Scientist: The target is a winged helix-turn-helix transcriptional regulator from unclassified Theionarchaea, possibly just one domain of it: MKENQKDFLSVLGRSSTKKILEFLDSHDNVQLDNLTHFATSFTLKRLFQELMEFNLIKCHVQMDDEKKVWYELTEKGTKILHALRELERILRSSHTRVGE

The starting antibody Fv, numbered sequentially along each chain, is: VH: QVQLQESGPGLVAPSQSLSITCTVSGFSRTSRTVNWVRQPPGKGLEWLGMIRKYGSTSYNSALKSRLSISKDNSKSQVFLKMNSLHTDDTARYYCARPIGYYFAYWGQGTTLTVSS VL: DIVLTQSPASLSASVGETVTITCRASGNIGKFLAWYQQKQGKSPQLLVYSASNLADGVPSRFSGSGSGTQYSLKINSLQPEDFGSYYCQHSLVPPFTFGGGTKLEIK

In silico complex, binder last:
């Protein structure tokens, strides 16, 4: 159990969070080691714990001779990513017309 | 056992719309991503777009305004639609499917000719 | 968008020679790079993934290398069945763009 609950918006606002969510959205069977392009292994482990607590990602574990762990977005995670994209679209828009 | 098969109209007039179907077999009908790629005669491969497990899409930036990808999970089908066709859209159209991050499974492709 | 610049556009070589094809990315793609082989009239086939890993069934005379923005495909001891076109593709973020291709012709 986490002693201090992280603020949801604070987690989403970190520099690599959206990039990692985009990668998870675009690829299958993602392993944490594949994401070291975006952040250190330590940072990734902490972020993934927080994302799982918010039910934005889920973990799959294959328990045979070699433990294999891989991740994917949940349906909620996909919806949150869509909302992040929409927020960025609005931010970039210099013109918003009534009825758009 | 894994197969992707494209089907489309073959010949379409300019300014008309295209609809191509990718039928996927040998996979779960809830398969995660399907990608579309085209190849004009004698030219290279061009990524067109993708549809994800939960229905979200990404598109080629230059073609985005003319493309729409959708799917019907109950029929294991993915659809590519393209509006306002030009003769430059003449190409072989493929659907492709990754293992991991890379396109391991390709359909045989279907040829679209855009001509008057 | 990440642009992949592939060179050479065409290449002629004899059976038994060693050739190298290059792919330069406009930004760091972190080894999220694949190579495809396409024989005339056929669909592309995955050859190398994650920059350097051979797909199943690919002969060991093929090798991929590189990191960051610079990647290469090397074919040792060319065989007649190796002629065709070769494409790199990145898979970091959509759009998953391809290089312009390299047509390999056997003399």
């Amino acid at each position: 159990m986490k002693e201090n609950q992280k603020d949801f918006l604070s987690v989403l606002g970190r520099s690599s969070t959206k990039k990692i969510l985009e990668f998870l959205d675009s690829h299958d069977n993602v392993q944490l080691d594949n994401l070291t392009h975006f952040a250190t292994s330590f940072t990734l482990k902490r972020l993934f714990q927080e994302l799982m607590e918010f039910n934005l990602i889920k973990c799959h574990v294959q328990m045979d001779d070699e433990k294999k762990v891989w991740y994917e977005l949940t349906e909620k995670g996909t919806k949150i990513l869509h909302a992040l994209r929409e927020l960025e679209r609005i931010l970039r828009s210099s013109h918003t017309r009534v009825g758009e | 056992q894994v197969q992707l098969q494209e089907s489309g109209p073959g010949l379409v007039a300019p300014s008309q719309s295209l609809s191509i179907t990718c039928t996927v077999s040998g996979f779960s009908r809830t398969s995660r991503t399907v990608n579309w790629v085209r190849q004009p005669p004698g030219k290279g491969l061009e990524w067109l777009g993708m549809i994800r497990k939960y229905g979200s899409t990404s598109y080629n930036s230059a073609l985005k305004s003319r493309l729409s990808i959708s799917k019907d999970n109950s029929k294991s089908q993915v659809f590519l639609k393209m509006n306002s066709l030009h003769t430059d859209d003449t190409a072989r159209y493929y659907c492709a499917r990754p293992i991991g991050y890379y396109f391991a499974y390709w359909g045989q492709g279907t040829t679209l000719t855009v001509s008057s | 968008d990440i642009v992949l610049t592939q060179s050479p556009a065409s290449l002629s070589a004899s059976v038994g020679e060693t050739v190298t094809i290059t792919c330069r990315a406009s930004g760091n793609i972190g080894k999220f790079l694949a190579w495809y082989q396409q024989k005339q009239g056929k669909s592309p086939q995955l050859l190398v993934y994650s920059a350097s890993n051979l797909a199943d069934g690919v002969p060991s005379r093929f090798s991929g290398s590189g990191s960051g923005t610079q990647y290469s495909l090397k074919i040792n001891s060319l065989q007649p069945e190796d002629f065709g076109s070769y494409y790199c593709q990145h898979s970091l973020v959509p759009p998953f763009t391809f290089g312009g291709g390299t047509k390999l012709e056997i003399k």

Colleague: All structures and effects here are computed predictions of the binding interface, not measurements.

Scientist: What happens with heavy Y54→H and light F96→Y?

Colleague: Predicted affinity is far lower, so the starting design remains our reference. There, heavy Y54 in CDR-H2 rests against target T74, E75 and T78, and light F96 in CDR-L3 meets target H27. Both replacements are more polar rings, but the mutant cannot be placed reliably on the target, so its contacts are unknown.

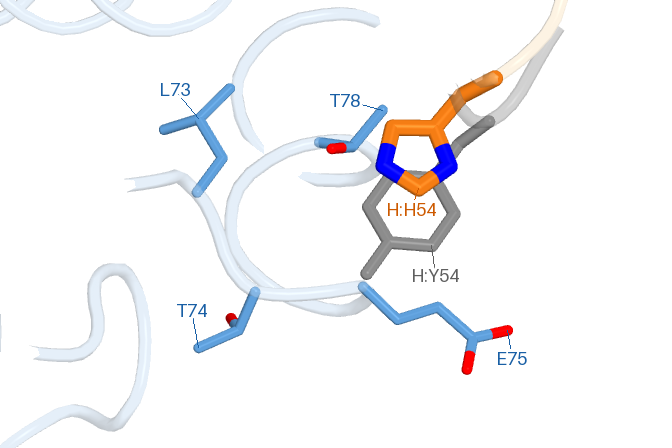
Heavy Y54→H near target T74, E75 and T78, with the old side chain gray, the new one orange and target residues blue. Each close-up shows one of several predicted models, with close polar atoms joined by dashes; some don't hold up in repeat predictions, and the text doesn't count them.

Scientist: How about heavy Y101→K with light S91→K?

Colleague: Predicted affinity is about the same, and the reference stays. In CDR-H3, lysine still lies along target F23, H27 and N34, but lacks the tyrosine's V30 contact and hydrogen bond to N34. Light 91 keeps its backbone hydrogen bond to target H27. Heavy T33 and P98 gain contact with target D28, perhaps offsetting those losses and a broken salt bridge between heavy R32 and target E72.

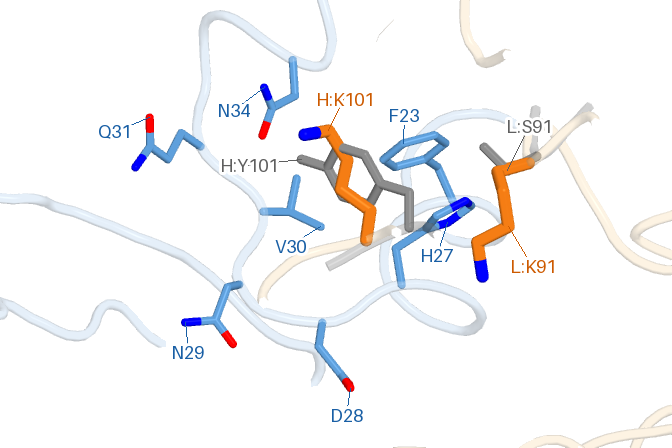
Heavy Y101→K and light S91→K, with target F23, H27, V30 and N34.

Scientist: And heavy R52→S, light F32→L and light P94→Y together?

Colleague: They give much lower predicted affinity. In the reference, heavy R52 forms a salt bridge with target D25 and hydrogen-bonds to its backbone, light F32 in CDR-L1 touches target F23, and light P94 sits against target S26. Serine cannot supply arginine's charge or reach, though the mutant's pose is too uncertain to show what fails.

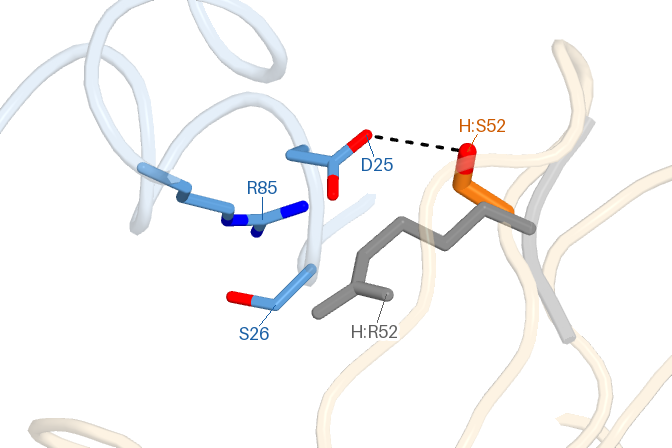
Heavy R52→S beside target D25, S26 and R85.

Scientist: What about heavy R52→L with light P94→L?

Colleague: Predicted affinity drops sharply, with no dependable model of the complex. Leucine removes a positive charge near target R85, but it cannot pair with target D25. Replacing the proline may also loosen CDR-L3 beside target S26.

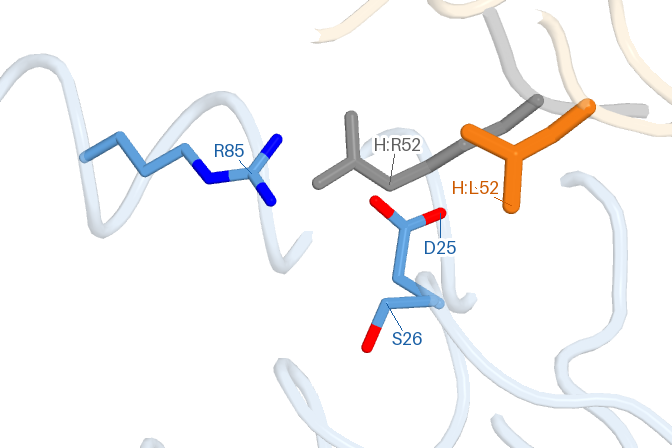
Heavy R52→L near target D25, S26 and R85.

Scientist: Suppose we take light F32→D and light P94→S.

Colleague: That mutant has far lower predicted affinity. Its placement is unresolved, but a small charged aspartate is plausibly a poor substitute for a ring against target F23. The proline at target S26 goes too, so either mutation could be responsible.

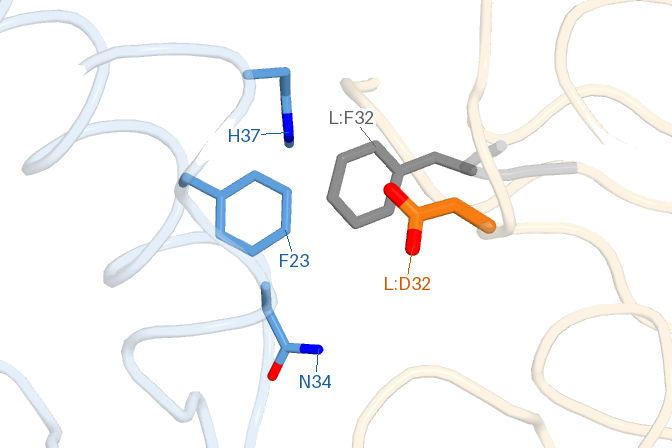
Light F32→D with target F23, N34 and H37.

Scientist: What do heavy R52→F and light F96→L do?

Colleague: They lower predicted affinity greatly and leave no trustworthy pose. Phenylalanine offers bulk but no charge for target D25, while leucine removes the aromatic partner of target H27. Their effects cannot be separated.

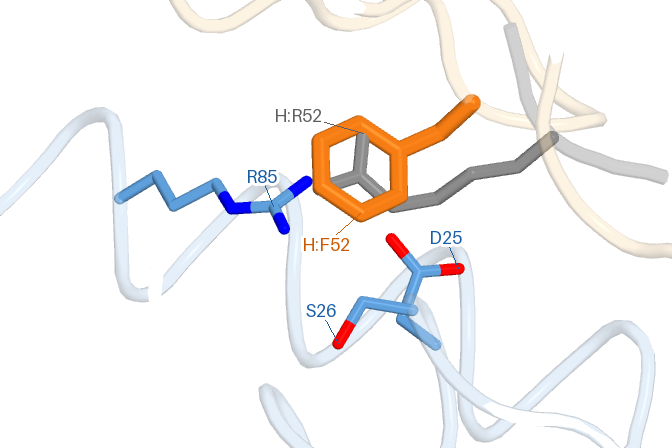
Heavy R52→F alongside target D25, S26 and R85.

Scientist: And heavy S56→N with light F32→Q?

Colleague: Predicted affinity is lower, so we keep the starting design. Heavy S56 originally touches target H82. The new contacts are uncertain, but a flexible polar glutamine may cover target F23 less well than light F32 does.

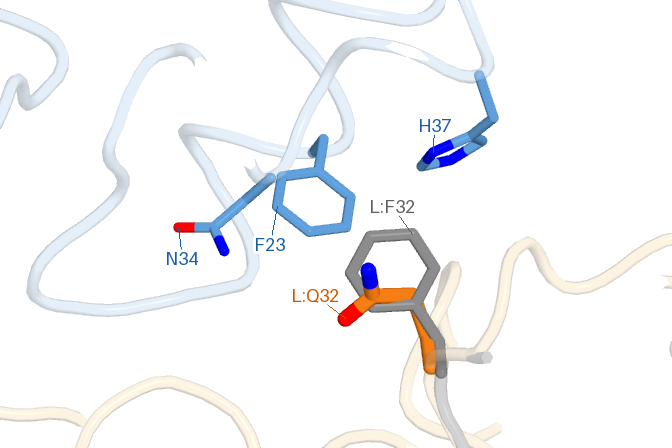
Light F32→Q near target F23, N34 and H37.

Scientist: How does heavy T33→I with light S91→Y fare?

Colleague: Predicted affinity is higher, and this becomes the reference. Heavy T33 in CDR-H1 only grazes target S26 and D28. The larger isoleucine fits against S26, H27 and D28, and its backbone hydrogen-bonds to D28. Light Y91 retains the backbone bond to target H27, and light F32 gains target F38. Better filling of that target loop is a likely explanation, though both mutations arrive together.

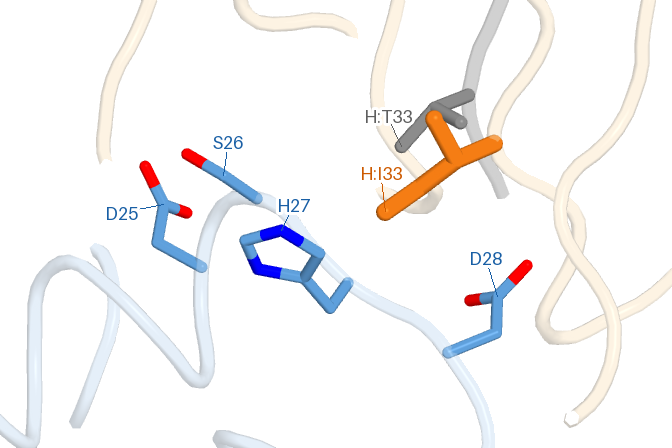
Heavy T33→I with target S26, H27 and D28.

Scientist: From there, what about heavy I33→V and light Y91→V?

Colleague: Predicted affinity goes down, and the reference holds. Heavy V33, a carbon smaller, only skims target D28 and loses the backbone bond. Light V91 still bonds to target H27, but light F32 leaves F38. Heavy S31 gains a hydrogen bond to target D28 and heavy Y101 touches V30, apparently without compensating. Isoleucine's reach seems to matter.

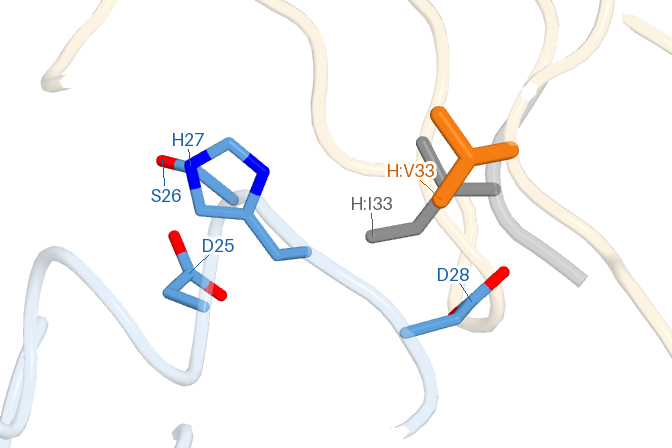
Heavy I33→V with target S26, H27 and D28.

Scientist: What comes of heavy P98→E and heavy G100→F?

Colleague: The pair has higher predicted affinity and is carried forward as the reference. These CDR-H3 positions previously just brush target D28 and N29. Now heavy E98 lies against target H27 and hydrogen-bonds to it and to the backbone of D28, while heavy F100 covers N29. Heavy Y101 also gains target V30, and light Y91 settles against H27. Together these seem to outweigh placing glutamate near the negative D28.

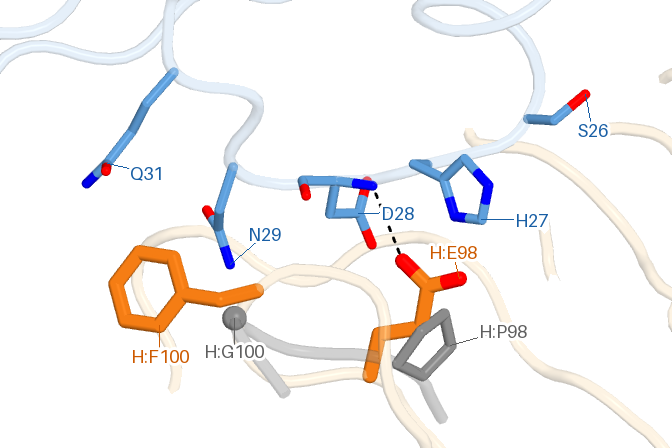
Heavy P98→E and G100→F, with target H27, D28 and N29.

Scientist: And tryptophans, heavy Y101→W and light Y91→W?

Colleague: Predicted affinity is lower, leaving the reference unchanged. Heavy Y101 lies across target F23, H27, V30 and N34, hydrogen-bonding to N34 and the backbone of Q31. Tryptophan keeps only a faint touch on Q31, suggesting it is too bulky for that site. Light W91 preserves its contacts with target H27.

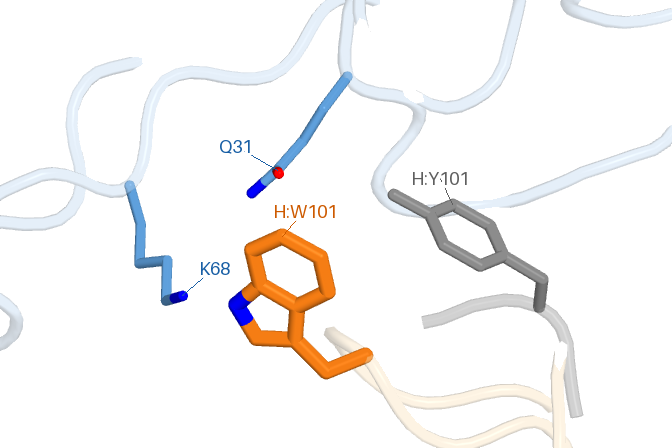
Heavy Y101→W near target Q31 and K68, with the old binder laid onto the new pose.

Scientist: What about heavy Y54→L, heavy F100→Y and light Y91→S?

Colleague: Predicted affinity rises, making this the new reference. Heavy Y100 trades the contact with target N29 for a hydrogen bond to K68, plausibly through its added hydroxyl, and heavy E98 no longer sits close to the charge of target D28. Heavy L54 gives up target T74 and E75 and hardly reaches T78. Light S91 keeps only the backbone bond to target H27. No single mutation can take the credit.

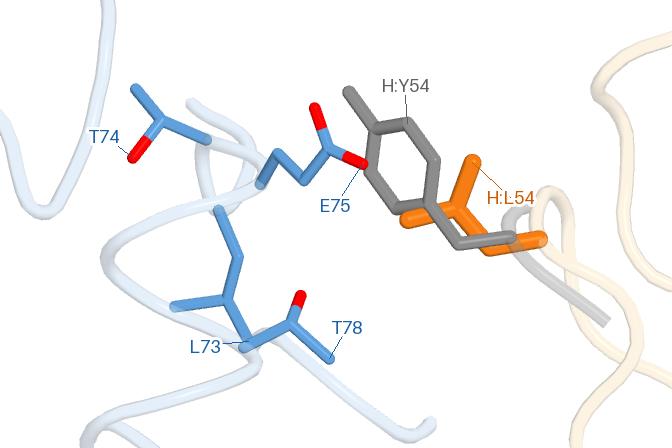
Heavy Y54→L beside target T74, E75 and T78.

Scientist: How about heavy Y101→R with light I29→L?

Colleague: Predicted affinity is far lower, so it is set aside. Arginine still meets target F23, H27 and N34 and bonds to N34, but loses V30 and swaps the backbone bond from Q31 to N29. Heavy E98 again approaches target D28's charge. Light 29 makes only marginal contact with target H37 either way. These contacts don't explain so large a drop.

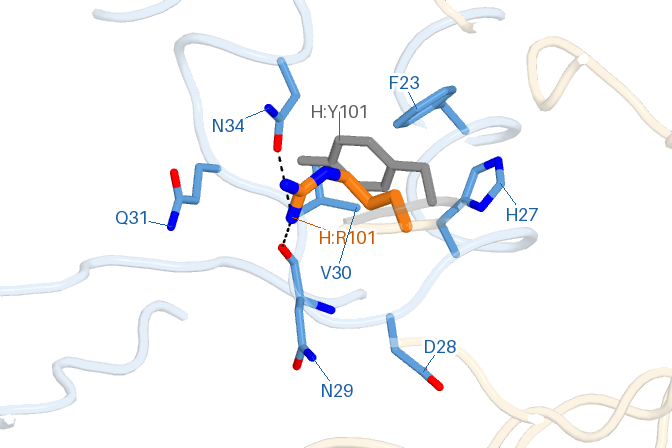
Heavy Y101→R among target F23, H27, N29 and N34.

Scientist: And light F32→P with light F96→A?

Colleague: The result is much lower predicted affinity, with no credible pose. In the reference, light F32 spans target F23, H37 and F38, and light F96 meets H27. Removing both rings probably leaves these surfaces uncovered, and proline may distort CDR-L1.

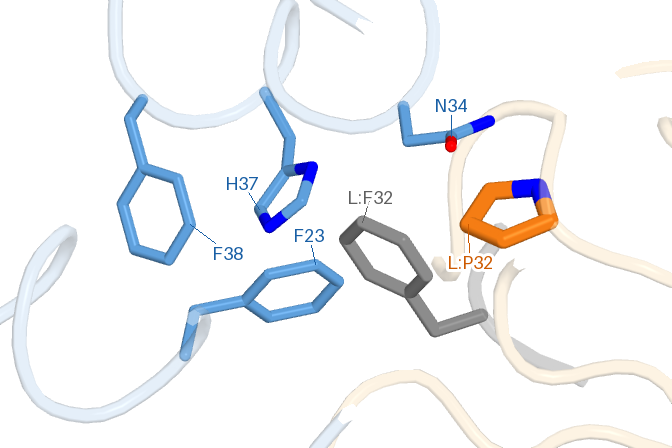
Light F32→P with target F23, H37 and F38.

Scientist: What follows from heavy L54→Y and heavy Y101→L?

Colleague: Predicted affinity is essentially unchanged, and the reference stands. Heavy Y54 regains target T74 and E75. Heavy L101 keeps F23, H27 and N34 but loses V30 and the hydrogen bonds, while heavy E98 nears target D28's charge. Either the changes cancel, or covering this patch matters more than hydrogen-bonding to it.

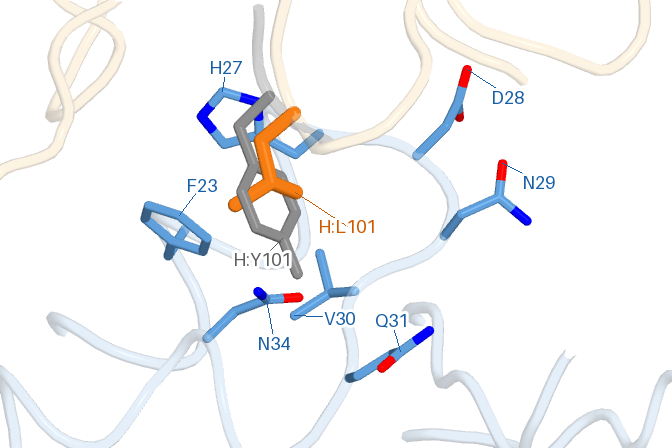
Heavy Y101→L with target F23, H27, V30 and N34.

Scientist: What about heavy L54→Y, heavy Y100→F and light L92→I?

Colleague: There is no real change in predicted affinity, so we retain the reference. Heavy Y54 recovers target T74 and E75, while heavy F100 loses the K68 bond and only brushes N29 and Q31. Light I92 touches target F38 as leucine does, though light F32 loses H37. The K68 bond therefore looks dispensable in this combination.

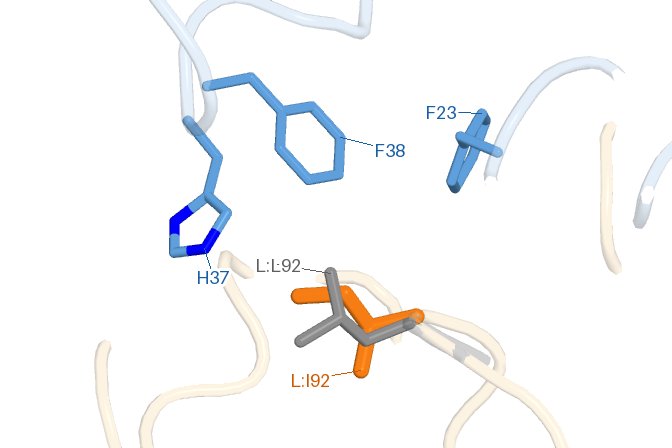
Light L92→I near target F23, H37 and F38.

Scientist: And heavy R52→S, heavy Y100→Q and light F32→L?

Colleague: Predicted affinity falls steeply, and the reference stays. Heavy S52 still touches target D25 but has neither the salt bridge nor the backbone bond. Heavy Q100 loses target K68, and light L32 keeps F23 and H37 but misses F38. Heavy R32 leaves target D28 as heavy E98 nears its charge. New contacts from heavy S56 to target D25 and light F96 to S26 apparently cannot compensate.

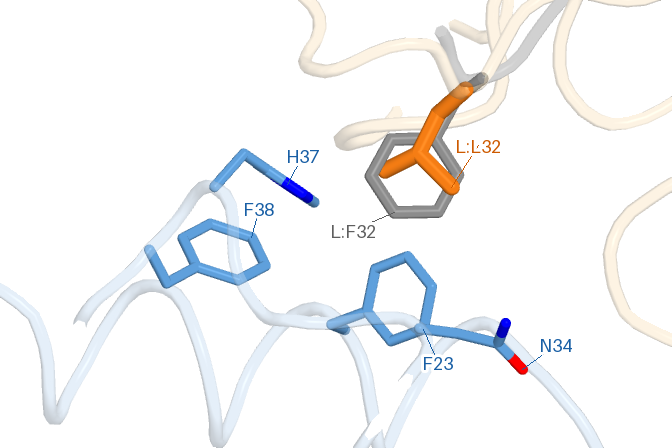
Light F32→L with target F23, H37 and F38.

Scientist: What of heavy E98→Y, light S91→N and light L92→Y?

Colleague: Predicted affinity is much lower. Heavy Y98 keeps its contact with target H27 and its bond to the D28 backbone, but loses the hydrogen bond to H27. Light N91 and Y92 preserve their contacts with target H27 and F38, while heavy R32 loses D28 and light F32 loses H37. The missing glutamate bond may matter, as may crowding by the larger residues.

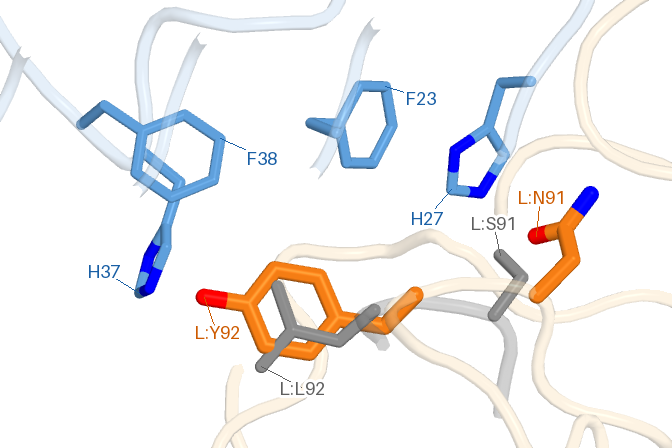
Light L92→Y and S91→N, with target H27, H37 and F38.

Scientist: Which design is best overall?

Colleague: The reference carrying heavy T33→I, Y54→L, P98→E and G100→Y, with the original light chain. Its predicted affinity is far higher than the start's, and its interface is confidently modelled. Its sequence is: VH: QVQLQESGPGLVAPSQSLSITCTVSGFSRTSRIVNWVRQPPGKGLEWLGMIRKLGSTSYNSALKSRLSISKDNSKSQVFLKMNSLHTDDTARYYCAREIYYYFAYWGQGTTLTVSS VL: DIVLTQSPASLSASVGETVTITCRASGNIGKFLAWYQQKQGKSPQLLVYSASNLADGVPSRFSGSGSGTQYSLKINSLQPEDFGSYYCQHSLVPPFTFGGGTKLEIK

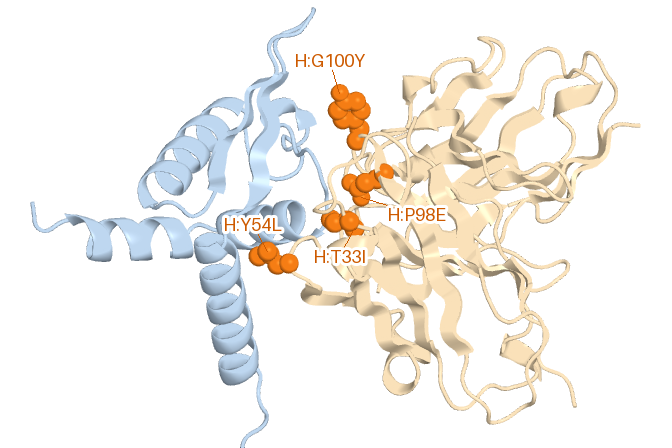
The final complex, with the target pale blue, the binder pale orange and side chains that differ from the start as orange spheres.

Scientist: So what does this target want from a binder?

Colleague: The predictions favor close coverage of target D25 through N29, centred on H27. That means isoleucine at heavy 33 for filling space, glutamate at heavy 98 for hydrogen bonding, and arginine at heavy 52 for pairing with D25. They also favor phenylalanine at light 32 against target F23, H37 and F38, phenylalanine at light 96 against H27, and proline at light 94 beside S26. Heavy K53 pairs with target E72, though it is never varied.

Heavy 101 covers target F23, H27 and N34 best with tyrosine, while mutants with leucine or lysine hold level. Heavy 100 suits an aromatic ring, heavy 54 accepts leucine or tyrosine, and light 92 accepts leucine or isoleucine. Light 91 bonds through its backbone, so serine suffices.

The predictions argue against replacing heavy R52 or E98, or light F32, P94 or F96, against shrinking heavy I33, and against tryptophan or arginine at heavy 101. Every mutant combines mutations, so each preference is an inference.